# Mutating a nanobody against a thioredoxin-like fold protein

The target is a thioredoxin-like fold domain-containing protein from a marine sediment metagenome.

Target sequence: MAIQEKFDECYSIEDNQKALACLKEMVKHSSGSCRPKLVLLTQKNCVPCSEEKTLRKPDIASGVIQEVNIDSSEGLEIIAKNGIDNVPALLFLDCNNNLINPSV

Starting nanobody, numbered sequentially along the chain: EVQLVESGGGLVQPGGSLRLSCVGSGRTSRINYMGWYRQAPGQEPEFLARITEFGSATYADSVKGRFTISRDLAKSTVYLQMDYLKPEDTAVYYCNAGMFFSSSSAWGQGTQVTVSS

In silico complex, binder last:
């Protein structure tokens, strides 16, 4: 099943925590050279970012969620490609750092 | 998409209080958090407070102890109680909502708060 179809299945789950759990399982079980990822975008001296990092600490530690600082080269790429306008942001990206959006 | 509408701004004397409201409408099921920022002319927006879908509140140090964020879970509504207001609190106050898995957040139109004698 294509990444977009699997994302749409997870995204259709109305409960946000269950939807996130679904996406985490996609990340854990993905294979191949181009794998999707969950990214938590943050910045320094950002009180809401610190709280989100604490909430997601087990997932960041396991690598299921990748924390990316907006000042890093990868963070700047993600912002530029996707028009990110606020942090913290929990994003589901393809391997090229493009945001995967739900289908209509 | 989510639309946010603020209300409750106005003119108040130093030491006074105001209560701001922000009502969300539209597809509110993806809201991760709602919060408040403010912006004075010529300055960058300043984070004030946010509250998560589970009710956990976070405050900027500049307003801790004077401002209280709360929410009405049934109505996708958030409130900001502002006490002991100072002239330095004069700004446009914006409601904000962050969404799960989205590149952008929702913002209200802003409501003016003026603290002056």
């Amino acid at each position: 099943m294509a990444i977009q179809e699997k994302f749409d299945e997870c995204y259709s789950i109305e409960d946000n925590q269950k939807a996130l759990a679904c996406l985490k399982e996609m990340v854990k079980h993905s294979s191949g050279s181009c794998r999707p990822k969950l990214v938590l975008l943050t910045q320094k001296n950002c009180v809401p970012c610190s709280e989100e990092k604490t909430l997601r600490k087990p997932d960041i530690a396991s690598g299921v969620i990748q924390e990316v600082n907006i000042d890093s080269s990868e963070g700047l790429e993600i912002i530029a490609k996707n028009g990110i306008d606020n942090v913290p942001a929990l994003l589901f990206l393809d391997c090229n750092n493009n945001l995967i959006n739900p289908s209509v | 998409e989510v639309q946010l509408v603020e209300s409750g701004g106005g003119l108040v004397q130093p030491g006074g209080s105001l209560r701001l409201s922000c009502v969300g409408s539209g597809r509110t099921s993806r809201i991760n958090y709602m919060g408040w920022y403010r912006q004075a002319p010529g300055q960058e927006p300043e984070f004030l407070a946010r509250i998560t879908e589970f009710g956990s509140a976070t405050y900027a140090d500049s307003v801790k102890g004077r401002f209280t964020i709360s929410r009405d879970l049934a109505k996708s509504t958030v409130y900001l109680q502002m006490d002991y207001l100072k002239p330095e609190d004069t700004a446009v106050y914006y409601c904000n909502a962050g969404m799960f898995f989205s590149s952008s957040s929702a913002w209200g139109q802003g409501t003016q708060v003026t603290v002056s004698s």

Nothing here is measured: all structures and effects on binding are computed predictions.

## CDR3 residues 100 to 103

The first mutant carries F100W, at a binder phenylalanine that rests on target Asn16 and Leu90. The prediction is that it binds the target about as well as the starting design. Tryptophan also reaches target Leu20 and Arg56, but binder Ser103 loses its backbone hydrogen bond with target Asp85, which may offset the gain. The starting design remains the current lead.

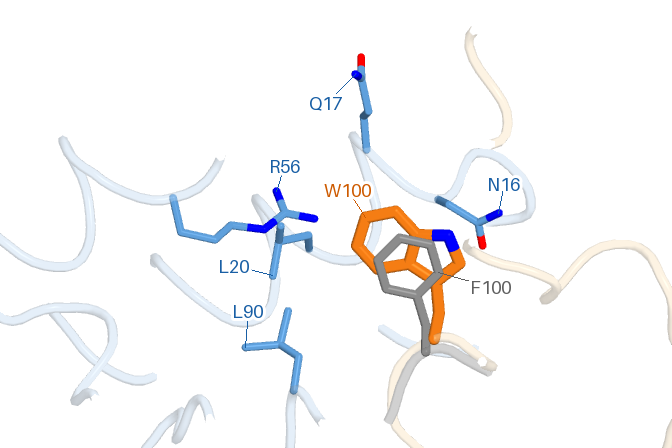
F100W near target Asn16, Leu20, Arg56 and Leu90, with the old side chain gray, the new one orange and target residues blue. Here and below, any dashes link polar atoms that lie close in one sampled model; a bond that most other predictions lack is treated as absent in the text.

S103R replaces a serine that touches target Ile84 and hydrogen-bonds to the backbones of Asn82 and Asp85. It has essentially no effect on predicted binding and is dropped. Arginine trades the Asn82 bond for contact with target Leu99, apparently an even exchange.

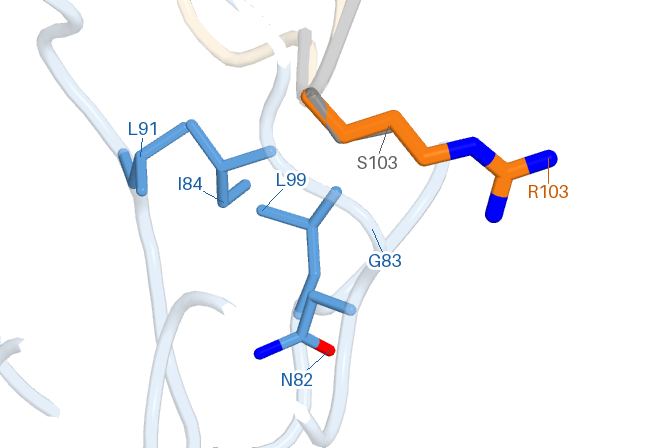
S103R beside target Asn82, Ile84 and Leu99.

F101W enlarges a residue that sits among target Tyr11, Leu20, Leu23 and Leu90 and pairs its backbone with Leu90. In modelled binding, it is neither a gain nor a loss, so Phe101 stays. Tryptophan keeps those contacts and adds target Leu38, suggesting that this hydrophobic pocket accepts a larger ring without rewarding it.

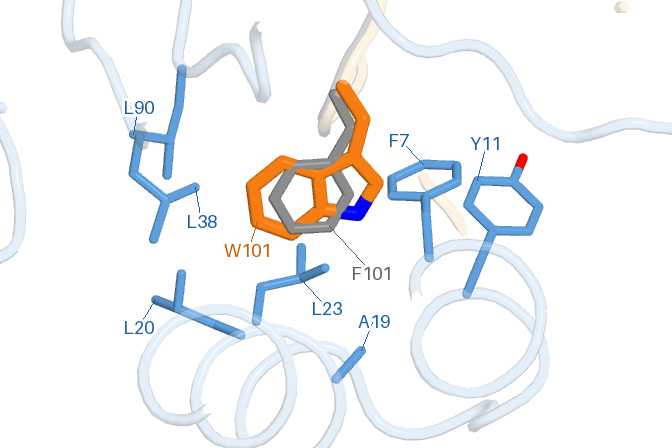
F101W among target Tyr11, Leu20, Leu23, Leu38 and Leu90.

## CDR2 and target Glu52

R50Y removes an arginine that lies against target Pro48 and forms a salt bridge with Glu52. The nanobody is predicted to bind better, and this mutant becomes the current lead. Tyrosine covers target Pro48 and Glu51 and hydrogen-bonds to Glu52, while binder Tyr33 gains contact with target Pro88. Ring packing with a hydrogen bond seems to suit this helix better than a charge pair.

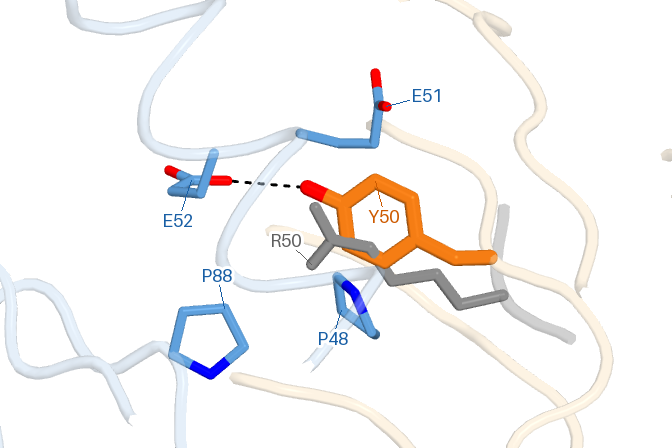
R50Y with target Pro48, Glu51, Glu52 and Pro88.

## CDR3 residues 101 to 105

F101R puts a charged side chain in place of the ring lodged among target Tyr11, Leu20, Leu23 and Leu90. It greatly weakens predicted binding and is discarded. The complex cannot be modelled reliably, so the new contacts are unknown, but burying a charge among leucines is probably costly.

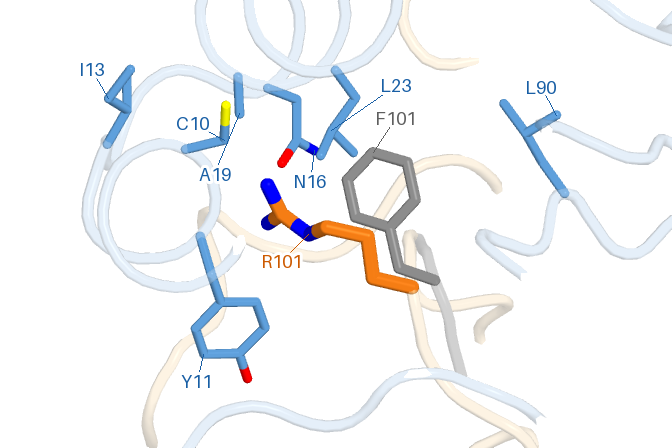
F101R with target Tyr11, Leu23 and Leu90.

S104G removes a side chain that only grazes target Asp85. Computed binding is about level with the current lead, which keeps Ser104. Glycine makes no lasting contact, and binder Phe101 picks up target Phe7. The serine appears to contribute little.

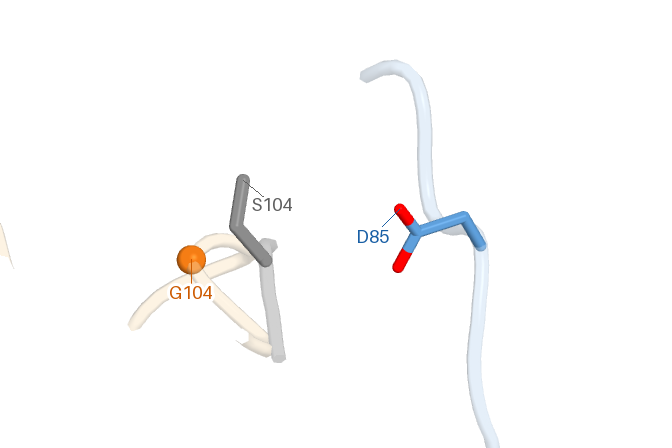
S104G beside target Asp85.

S105G alters a serine that hydrogen-bonds to target Asp85 and Asn86, leans on Asn86, and also bonds to Asp85 through its backbone. The mutant is predicted to bind far better and becomes the current lead. Glycine keeps only the backbone bond, but target Arg56 now hydrogen-bonds with binder Asn32 and touches binder Phe100. Glycine's small size or backbone freedom may let the loops settle more favorably.

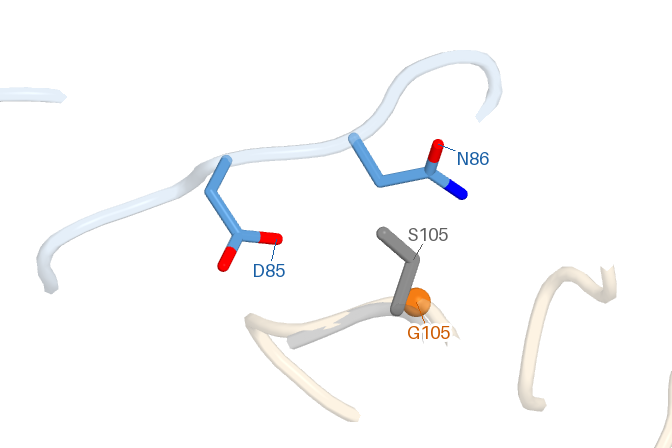
S105G beside target Asp85 and Asn86.

## Around target Tyr11

R30K+S104R changes two loops. In CDR1, Arg30 rests on target Tyr11 and hydrogen-bonds to Asn16 and the backbones of Tyr11, Ile13 and Glu14; in CDR3, Ser104 brushes target Asp85 and Asn86. The pair improves predicted binding, and both are carried forward.

Lys30 keeps all but the Glu14 bond, and Arg104 forms a salt bridge with Asp85. Binder Phe101 and Ser103 gain contacts with target Phe7 and Asn82, respectively, while binder Ile31 and Phe100 lose theirs with target Asn16 and Arg56. The salt bridge is a plausible cause, but this mutant cannot separate the two mutations.

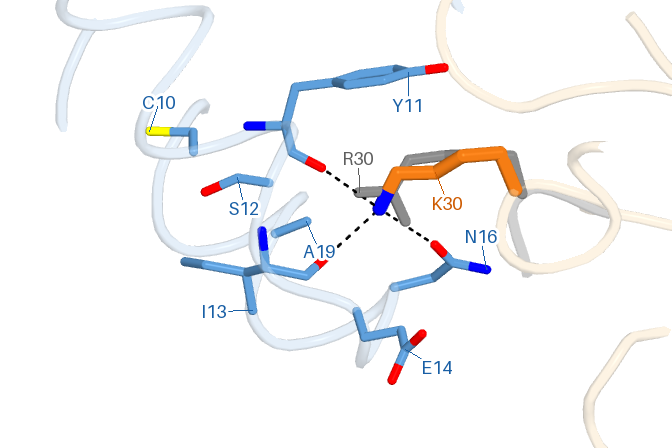
R30K with target Tyr11, Ile13, Glu14 and Asn16.

F101Y adds a hydroxyl to the CDR3 ring, which by now touches target Phe7, Tyr11, Leu20, Leu23, Leu38 and Leu90. In computed binding, it is an improvement over the current lead and is kept. Tyrosine retains the backbone pairing but gives up Leu20 and Leu38, while binder Arg27 gains a hydrogen bond to target Tyr11. That bond may help; the ring's own contacts do not explain the gain.

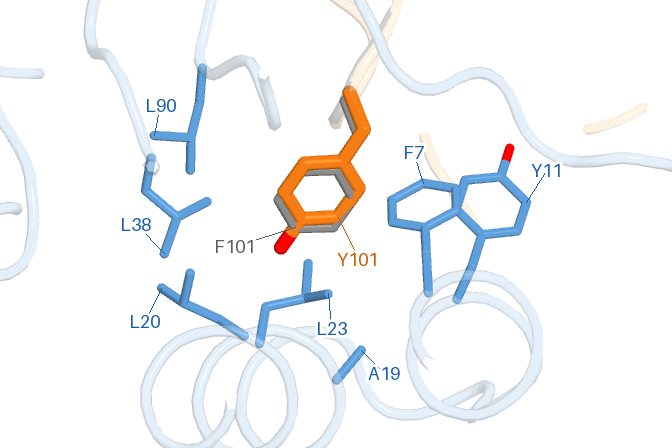
F101Y among target Phe7, Tyr11, Leu23 and Leu90.

## CDR1 and CDR2

K30M+T58S replaces the lysine bonded to target Asn16 and the Tyr11 and Ile13 backbones, along with a CDR2 threonine that touches target Val47 and bonds to Glu51. The mutant is expected to bind worse, and neither mutation is kept. Met30 only rests on Tyr11, while Ser58 holds Glu51 but loses Val47. The missing hydrogen bonds, the missing methyl group or both could be responsible.

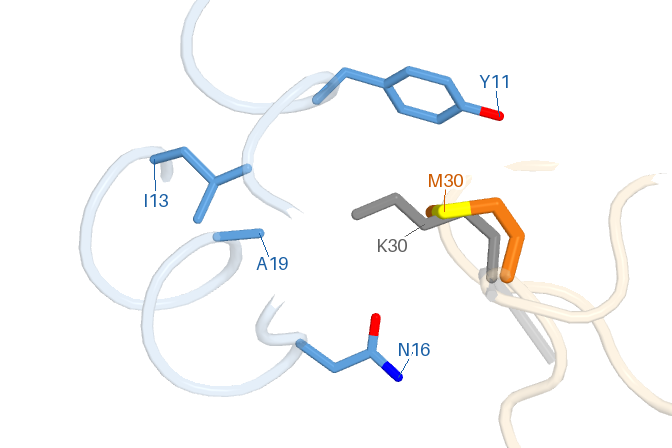
K30M near target Tyr11, Ile13 and Asn16.

N32S shortens a CDR1 asparagine that hydrogen-bonds to target Glu52 and Arg56. It weakens modelled binding and is set aside. Serine scarcely reaches Glu52 and seems too short to bridge the pair. Hydrogen bonds from binder Arg27, Glu53 and Thr58 to the target also disappear.

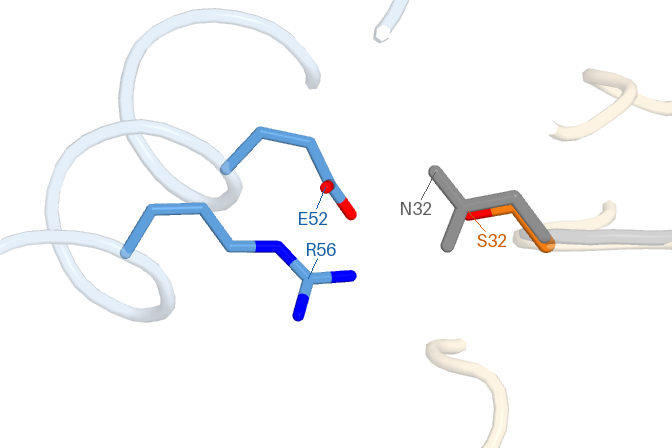
N32S with target Glu52 and Arg56.

N32Y swaps the same bridge between target Glu52 and Arg56 for a ring. In predicted binding, it is a large step backward, so Asn32 stays. Tyrosine lies against Glu52 and bonds instead to the backbones of target Pro88 and Leu90. Both replacements lose the bridge, suggesting that asparagine's length and amide group matter.

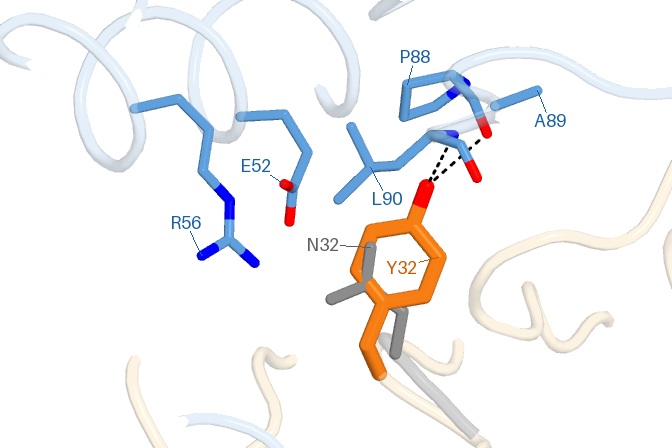
N32Y with target Glu52, Arg56, Pro88 and Leu90.

Y50W replaces the tyrosine that covers target Pro48, Glu51 and Glu52 and hydrogen-bonds to Glu52. The nanobody is predicted to bind worse, and Tyr50 is retained. Tryptophan keeps Pro48 and Glu51 but loses Glu52, and binder Asn32 loses its bond to target Arg56. The position seems to favor a ring that can also bond to Glu52.

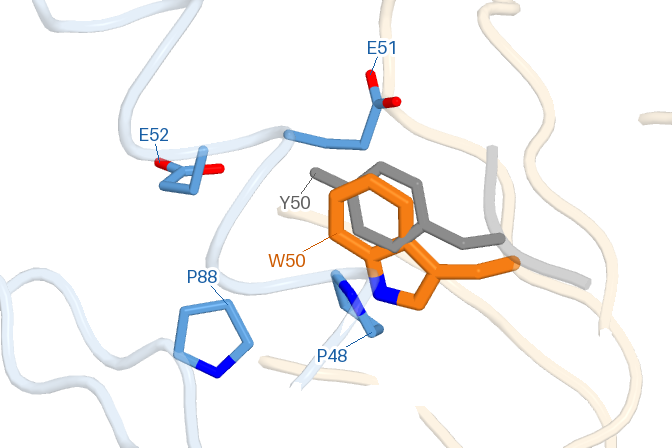
Y50W beside target Pro48, Glu51 and Glu52.

## Along CDR3 and the CDR2 tip

S102V changes a serine in light contact with target Leu90, Leu91 and Leu99. It sharply weakens computed binding and is dropped. Valine meets target Pro102 instead, and binder Arg27 loses its bond to target Tyr11. Despite the hydrophobic surroundings, a branched side chain may not fit without shifting the loop.

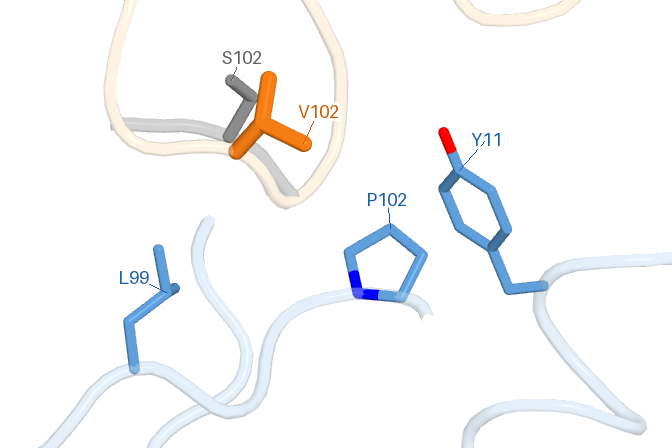
S102V with target Tyr11, Leu99 and Pro102.

F100L exchanges the ring on target Asn16 and Leu90 for a smaller aliphatic group. In modelled binding, it is neither a gain nor a loss, and the current lead stands. Leucine makes the same contacts, so aromaticity seems unnecessary here.

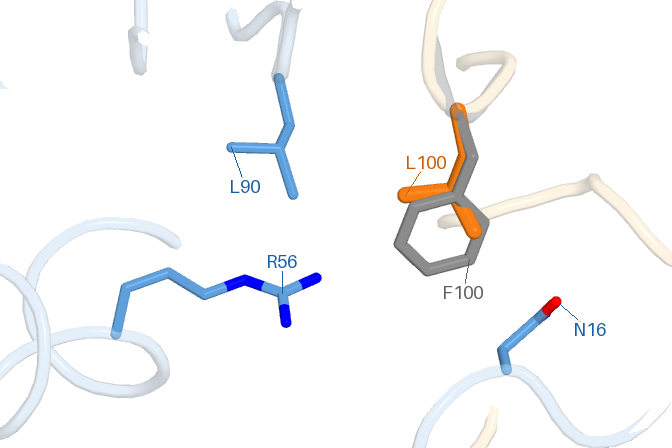
F100L near target Asn16, Arg56 and Leu90.

R104G removes the arginine that lies against target Asp85 in a salt bridge. The mutant is predicted to bind far worse, so Arg104 stays. Glycine only skims target Asp85 and Asn86, and binder Asn32 loses its bond to target Arg56. Glycine was harmless in place of serine, which points to the lost salt bridge, although a glycine next to Gly105 may also leave the loop too flexible.

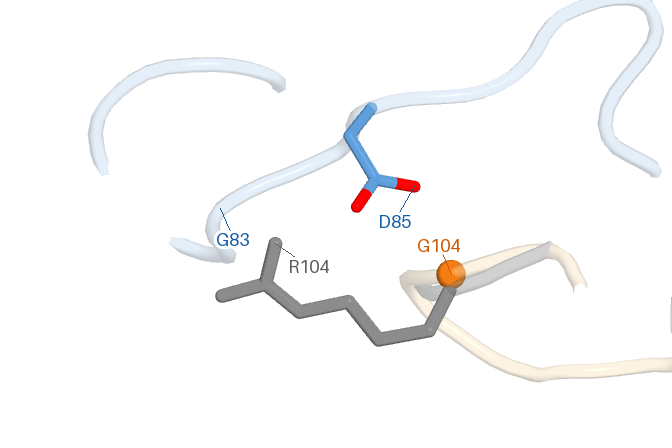
R104G beside target Gly83 and Asp85.

F54W+N96D alters a CDR2 ring resting on target Gln17 and Leu55, and an asparagine at the base of CDR3 that hydrogen-bonds to target Asn86. The pair greatly weakens predicted binding and is discarded.

Trp54 keeps the same partners, whereas Asp96 has no stable contact. Binder Trp107 gains contact with target Asp85, but binder Arg27, Asn32 and Tyr50 lose hydrogen bonds. A new negative charge near Asp85 may be unfavorable, though the larger ring could also be responsible.

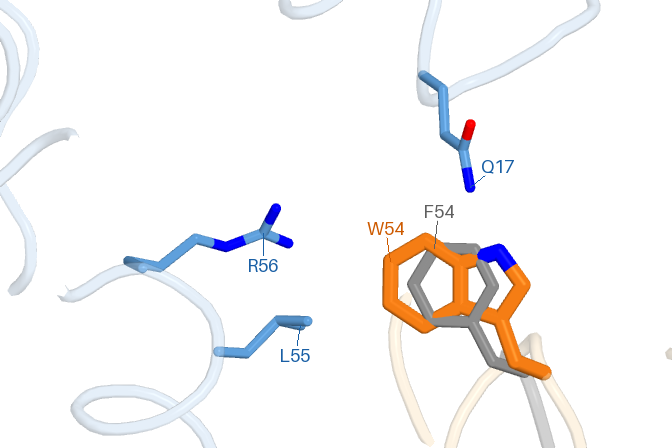
F54W with target Gln17, Leu55 and Arg56.

## The whole interface

The best design carries R30K+R50Y+F101Y+S104R+S105G. It is predicted to bind far better than the starting nanobody, and its interface is modelled with confidence.

Final sequence: EVQLVESGGGLVQPGGSLRLSCVGSGRTSKINYMGWYRQAPGQEPEFLAYITEFGSATYADSVKGRFTISRDLAKSTVYLQMDYLKPEDTAVYYCNAGMFYSSRGAWGQGTQVTVSS

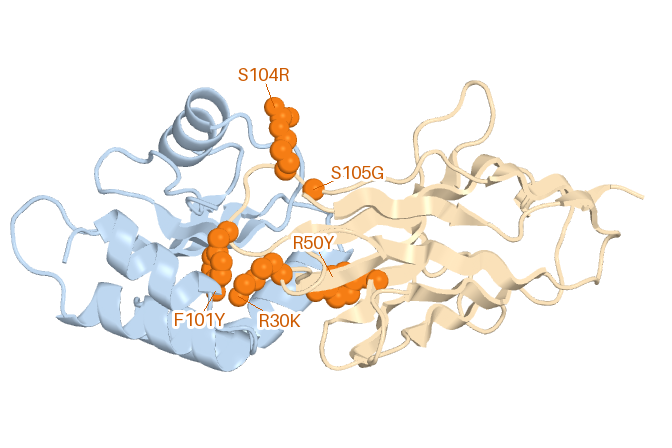
The final complex, with the target pale blue, the binder pale orange and side chains that differ from the start as orange spheres.

In CDR3, the predictions favor an aromatic residue at binder position 101, preferably tyrosine, in the pocket formed by target Phe7, Tyr11, Leu23 and Leu90. Facing target Asp85, they favor arginine at 104 for a salt bridge and glycine at 105. Position 100 accepts phenylalanine, tryptophan or leucine, and 103 accepts serine or arginine.

In the other loops, they favor well-placed hydrogen bonds: binder Asn32 bridging target Glu52 and Arg56, and binder Tyr50 covering target Pro48 while bonding to Glu52. Lysine or arginine at 30 can bond to the target backbone around Tyr11 and Ile13, though that position is never mutated alone.

The predictions argue against arginine at 101, valine at 102, serine or tyrosine at 32, tryptophan at 50, and trading Arg104 for glycine. They also disfavor K30M+T58S and F54W+N96D as pairs. Extra bulk is no shortcut: tryptophan at 100 or 101 touches more of the target with no predicted gain.